# A nanobody against a D-Ala-D-Ala carboxypeptidase family metallohydrolase

A tyrosine on a target helix marks this binding site, with a histidine nearby and short loops at the edges. The target is a D-Ala-D-Ala carboxypeptidase family metallohydrolase, and the binder is a 120-residue nanobody. All structures and binding changes described here are computational predictions, not observations.

Target sequence: MLNAYSRRKDGNALLSRSFRVREFACRDGSDPLFVDSALVQLLQDIRDHFGAPVVITSGYRTAAHNKAVGGAPYSQHCYGRAADIRVAGVPVEQLAAYAETLLPGTGGIGRYPVKAGRAAGWVHVDVRPVKSRWTG

Starting nanobody: QVQLQESGGGLVQAGGSLRLSCAASGSTSNIDVIGWYRQAPGKEREQVAGIRSSGKTKYADSVKGRFTISRDNDTVYLQMNSLKPEDTAVYYCAAFVRRSSRGSKPGVYWGQGTQVTVSS

Predicted structure:
């Protein structure tokens, strides 16, 4: 279920055992943000499995910020349904393969491994109703 | 720390059935989920089914209603019915081990794979 929050007013509120509203806010500093509770539950399940913090490097994006960072048109980040994540000490493929156990028939999972021009990898996860898998 | 042995693959005609087995051995007490994945030539590997330590199961839409995952102790089975040529792939099991309360690192362990070929 998609919910609206204020970074300023709601930032410290818990969305789950391990995630606060502010962790999903747009990196452009915008106050309003949107986050789907299914995304929060997905990330909490990942957190519980690995027993280590799930770092959200990008959550909700305004349309302007999405364009500025080269995001796709209609990016799930713009709908509050996506997060780019890392877990310290967990390789991209292990993280992505585990996320797939939570979303075997739905959702977007993008693998962004370390390569030339990318010093640290991440995994994109989202809760779209149609299955999508890619490597960036 | 965890070893997985797959078996049960083979050649079968469309509409037929196969039963895959994944026997887990070693340090199995912290396995969170065992999943079956498949990879066809030229395609990315995809998960087709998973079973958690709680017994909860999940399936890819492409196999739902035709495949059944089940567990008996440390052996996980994939019953594959109504097989189609597009089910042709190497099938892998993977065990995902959670971080223990004693601080052991989470891990993933893969089997060597078993070929399933469905002829039309």
């Amino acid at each position: 279920m998609l919910n609206a929050y204020s970074r300023r007013k709601d930032g410290n509120a818990l969305l789950s055992r391990s995630f606060r509203v502010r962790e999903f806010a747009c990196r452009d500093g915008s106050d309003p943000l949107f986050v789907d509770s299914a995304l929060v539950q997905l990330l909490q399940d990942i957190r519980d499995h690995f027993g280590a913090p799930v770092v959200i490097t990008s959550g909700y994006r305004t349309a302007a910020h999405n364009k500025a960072v080269g995001g796709a048109p209609y990016s799930q980040h713009c709908y509050g349904r996506a997060a780019d994540i890392r877990v310290a000490g967990v390789p991209v493929e292990q993280l992505a393969a585990y996320a797939e156990t939570l979303l075997p028939g739905t959702g977007g999972i993008g693998r962004y491994p370390v390569k030339a021009g990318r010093a640290a990898g991440w995994v994109h996860v989202d809760v779209r109703p149609v299955k999508s898998r890619w490597t960036g | 720390q965890v070893q997985l042995q797959e078996s049960g693959g083979g050649l079968v005609q469309a509409g037929g059935s196969l039963r895959l087995s994944c026997a887990a051995s070693g340090s199995t007490s912290n396995i969170d989920v065992i999943g079956w994945y498949r990879q066809a030539p030229g395609k990315e590997r995809e998960q087709v089914a998973g079973i958690r330590s709680s017994g909860k199961t999940k399936y890819a839409d492409s196999v739902k209603g035709r495949f059944t995952i089940s567990r008996d102790n440390d052996t996980v089975y994939l019953q594959m019915n109504s097989l189609k040529p597009e089910d042709t792939a190497v099938y892998y099991c993977a065990a995902f081990v959670r971080r223990s309360s004693r601080g052991s690192k989470p891990g993933v362990y893969w089997g060597q794979g078993t070929q399933v070929t469905v002829s039309s």

Numbering runs sequentially along each chain and follows no antibody scheme. At the start, all three binder CDRs touch the target tyrosine, Y98, while CDR1 and CDR3 also reach target H49. Each mutant is made from, and compared with, the best design so far.

## CDR3 along the target helix

V108I, compared with the starting design, gives stronger predicted binding. Both versions of this CDR3 residue pack against target Q94, and the extra carbon may improve the fit. Elsewhere, binder D32 gains packing on target Y98 as binder V33 loses it, and framework Y37 and Q47 lose hydrogen bonds to target A97 and E100, so the gain may not be purely local. V108I is carried forward.

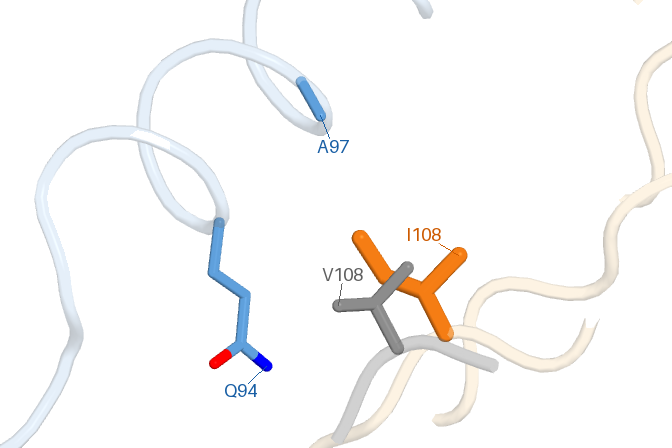
V108I beside target Q94 and A97, with the old side chain gray, the new one orange and target residues blue. Each close-up shows one of several predicted models, with close polar atoms joined by dashes; the text goes by what most predictions agree on, which may be fewer bonds.

There is reason to expect that F96E with P106T makes binding much weaker. In CDR3, F96 lies against target A97, Y98 and T101, while P106 rests on target F50 and makes a backbone hydrogen bond to Q94. The mutant has no reliable pose. A charge on the largely nonpolar patch beneath F96 is plausibly costly, but the two changes cannot be separated.

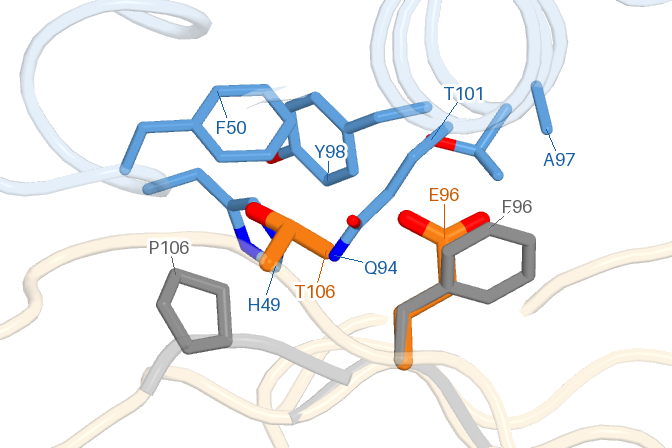
F96E and P106T overlaid on the earlier pose, with target H49, F50, Q94, A97, Y98 and T101.

Within the binder, the G107D change sharply decreases predicted affinity. This CDR3 glycine only grazes target Q94, and the mutant cannot be placed with confidence. The loop may need glycine's backbone freedom or lack room for a side chain.

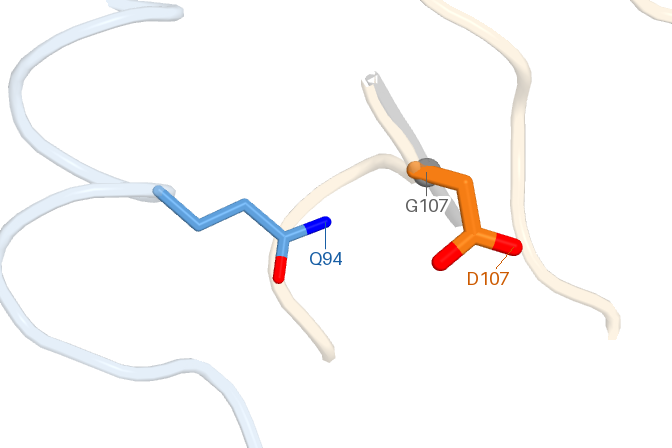
G107D overlaid on the earlier pose, beside target Q94.

Against the best design so far, F96M is predicted to bind far more weakly. The ring's packing on target A97, Y98 and T101 gives way to an uncertain pose. Methionine is nonpolar but flexible, which suggests that hydrophobicity alone cannot replace a flat, rigid ring.

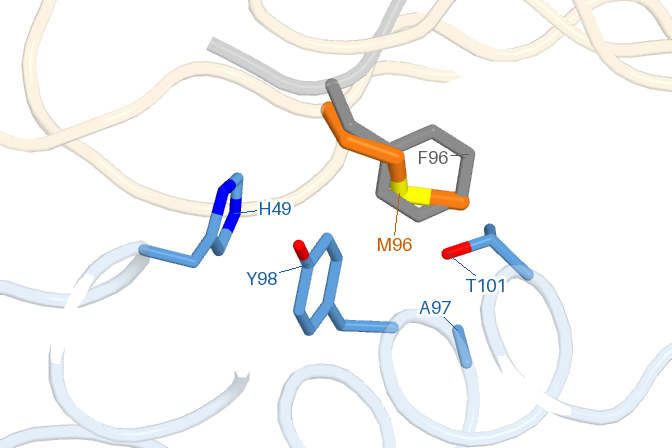
F96M with target H49, A97, Y98 and T101.

## The CDR2 edge and the center

K58A is expected to strengthen binding. The CDR2 lysine hydrogen-bonds to the backbone of target L102 and packs on P104, whereas alanine keeps only the packing. That bond may not repay the cost of immobilizing and partly desolvating a long, charged side chain. K58A joins V108I in the best design so far.

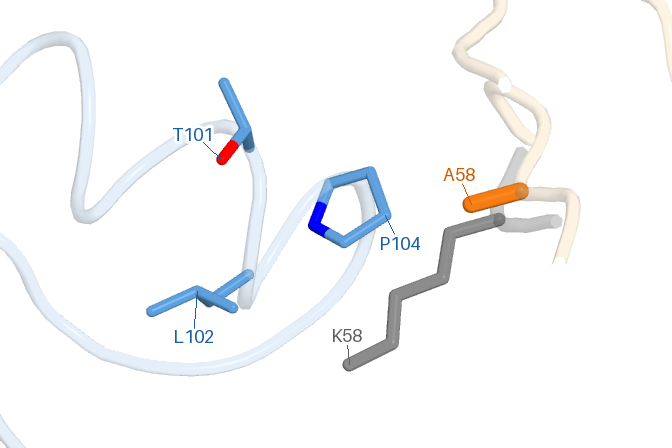
K58A beside target T101, L102 and P104.

The F96N change greatly lowers predicted affinity, and no dependable pose emerges. A small, polar amide is probably a poor cover for the surface of target A97, Y98 and T101 that the phenyl ring occupies.

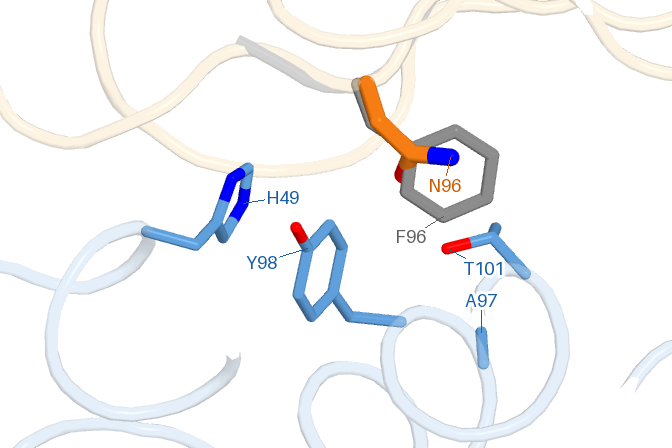
F96N overlaid on the earlier pose, with target H49, A97, Y98 and T101.

## Around the target histidine

With R98N, modelled binding is far weaker than in the best design so far. Binder R98, in CDR3, packs against target H49, which the shorter asparagine scarcely reaches. Arginine's length and flat guanidinium group probably suit the histidine ring.

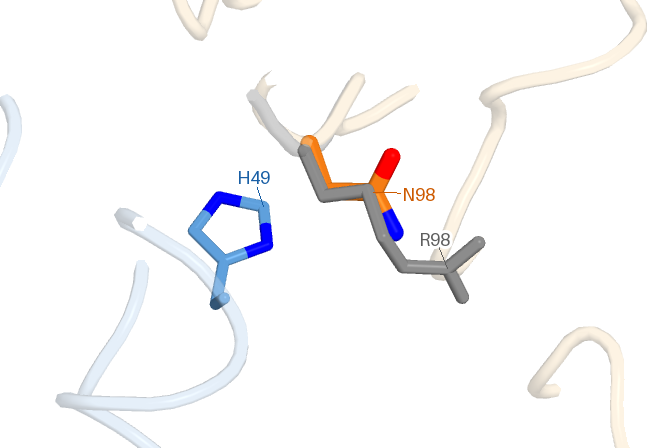
Binder R98N beside target H49.

There is reason to expect that D32Q weakens binding. The CDR1 aspartate both hydrogen-bonds to and packs against target H49 and Y98. Glutamine keeps the hydrogen bonds but loses the packing, suggesting that the shorter, charged side chain fits more closely.

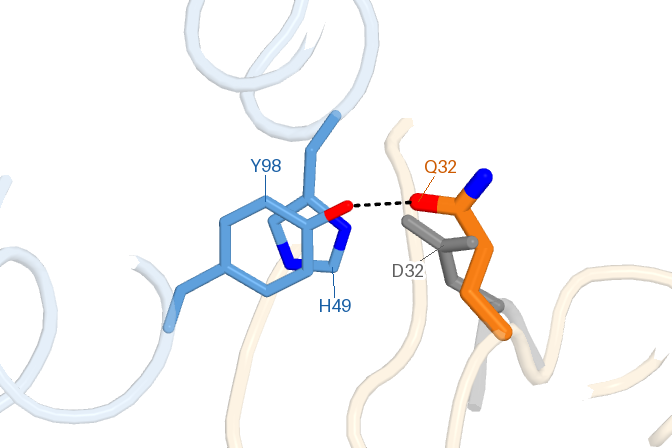
D32Q with target H49 and Y98.

The binder's V97P change causes a large drop in predicted affinity and leaves the pose unresolved. The valine only brushes target H49, so lost contact explains little. Proline removes a backbone NH and restricts the chain, which may displace the neighboring binder residues F96 and R98.

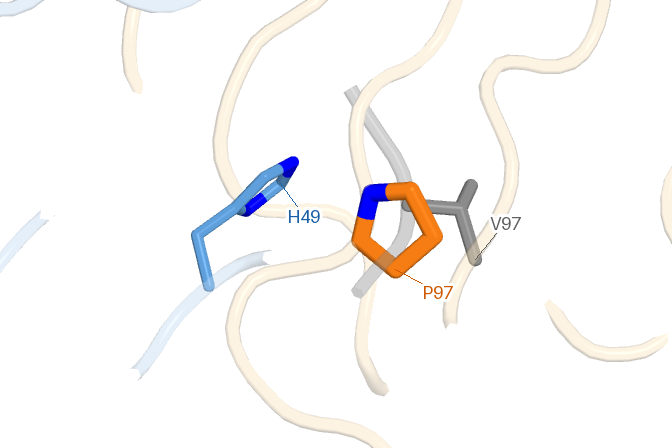
Binder V97P near target H49.

## The CDR3 face and CDR1

F96W, set against the best design so far, gives much weaker predicted binding. Tryptophan retains the packing on target A97, Y98 and T101 and adds H49, but binder I108 loses its contact with target Q94. The larger ring seems to gain its reach by disturbing the surrounding fit.

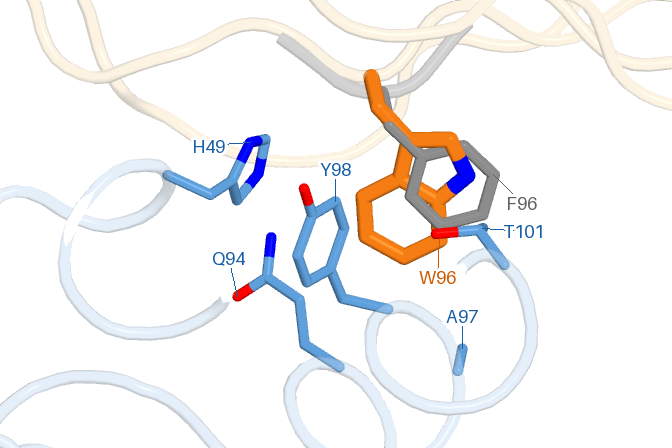
F96W with target H49, Q94, A97, Y98 and T101.

Together, I34V and P106A are expected to make binding stronger. CDR1 position 34 has no persistent target contact with either side chain. At CDR3 position 106, alanine preserves proline's packing on target F50 and backbone hydrogen bond to Q94. The contacts do not explain the gain, and neither change can be credited alone. Both are carried forward.

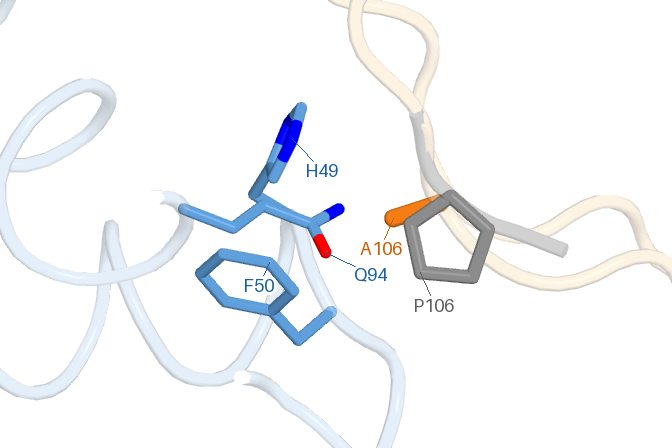
P106A with target H49, F50 and Q94.

Combining F96L with R98L greatly decreases predicted affinity, with no trustworthy pose. The changes replace the ring lying on target A97, Y98 and T101 and the arginine lying on H49. Leucine lacks the flat face of one and the reach of the other, although their separate effects are unknown.

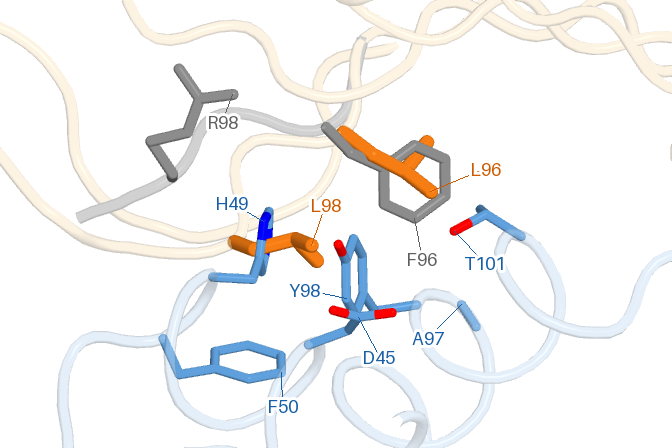
F96L and R98L overlaid on the earlier pose, with target D45, H49, F50, A97, Y98 and T101.

## CDR2 and CDR3 across the site

R52N with G107Y is predicted to bind far more weakly than the best design so far. In CDR2, R52 hydrogen-bonds to target Y98 and to both the side chain and backbone of T101. The mutant's placement is uncertain. Asparagine may be too short for these bonds, and tyrosine may disrupt CDR3 where glycine passes target Q94, so either change could be responsible.

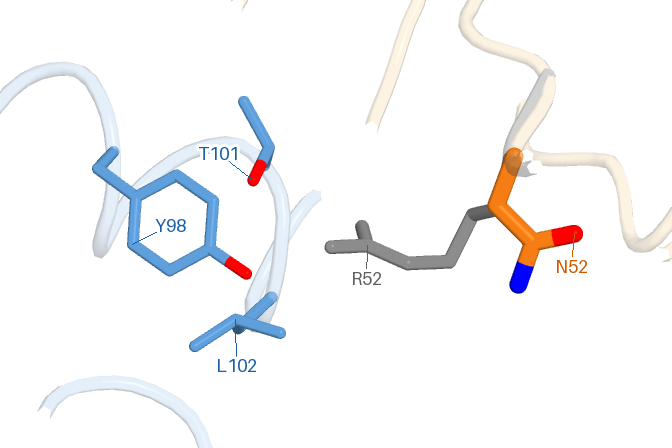
R52N overlaid on the earlier pose, with target Y98, T101 and L102.

R52T with F96Y is expected to make binding much weaker, again without a reliable pose. Threonine lacks arginine's reach toward target Y98 and T101, while tyrosine adds a hydroxyl to the ring packed on A97, Y98 and T101. This pairing does not show whether tyrosine alone would be tolerated.

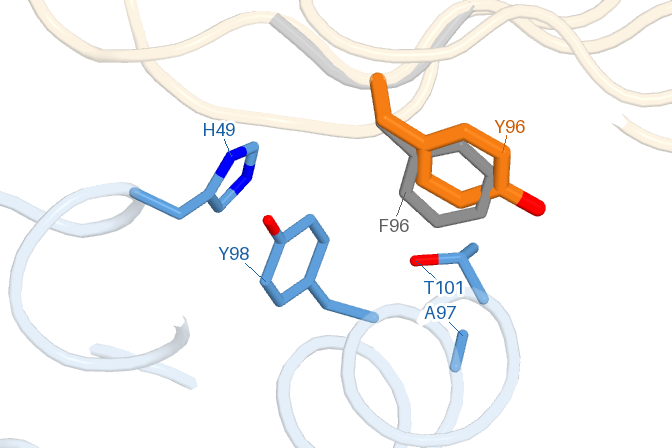
F96Y overlaid on the earlier pose, with target H49, A97, Y98 and T101.

The R99H change leaves predicted affinity about the same. Both CDR3 residues pack on target F50 and G51 and form a backbone-to-backbone hydrogen bond with H49. Because that bond uses no side-chain atoms, it can plausibly survive substitution. The best design so far keeps R99.

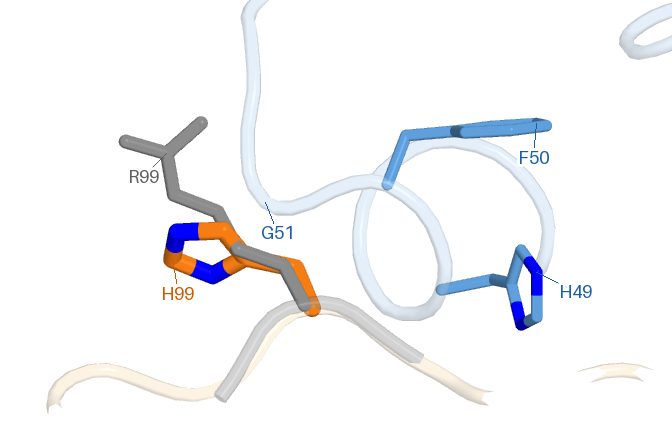
R99H with target H49, F50 and G51.

R52L gives far weaker predicted binding than the best design so far, and its pose is doubtful. Leucine's side chain cannot make arginine's hydrogen bonds to target Y98 and T101. This single change isolates position 52 and, consistent with the asparagine and threonine mutants, suggests a need for a long hydrogen-bond donor.

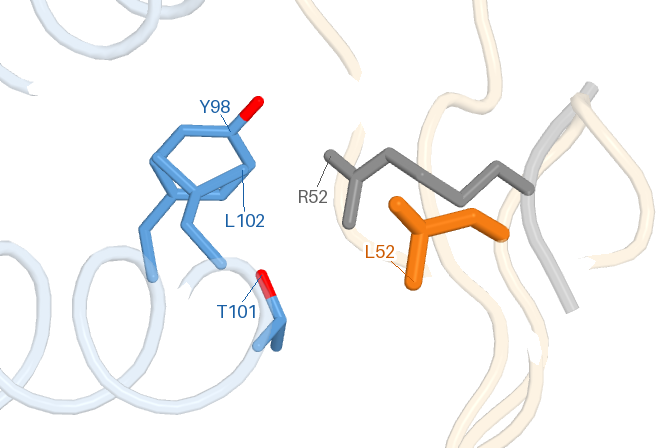
R52L with target Y98, T101 and L102.

## The complete interface

The best design overall carries I34V, K58A, P106A and V108I. It is predicted to bind far more strongly than the starting nanobody, with a confidently modelled interface.

Final sequence: QVQLQESGGGLVQAGGSLRLSCAASGSTSNIDVVGWYRQAPGKEREQVAGIRSSGKTAYADSVKGRFTISRDNDTVYLQMNSLKPEDTAVYYCAAFVRRSSRGSKAGIYWGQGTQVTVSS

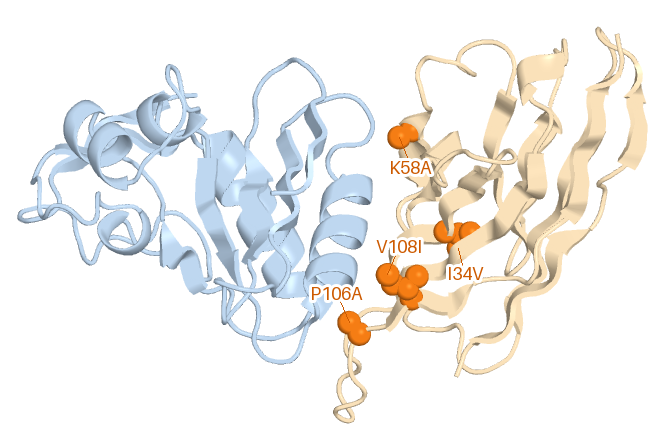
The final complex, with the target pale blue, the binder pale orange and side chains that differ from the start as orange spheres.

At the center, the predictions favor phenylalanine at binder position 96 against target A97, Y98 and T101, with arginine at binder position 52 hydrogen-bonding to Y98 and T101. Target H49 is best served by a short acid at binder position 32, which also engages Y98, and a long arginine at binder position 98.

At the edges, the predictions favor alanine at binder position 58 against target P104 and isoleucine at 108 against Q94. Alanine at binder position 106 is favored together with valine at 34, and position 99 accepts arginine or histidine. The changes to avoid are flexible, polar or larger replacements for binder F96, shorter side chains at R52 or R98, glutamine at 32, proline at 97, and acidic or bulky replacements for G107, the last tested only in combination.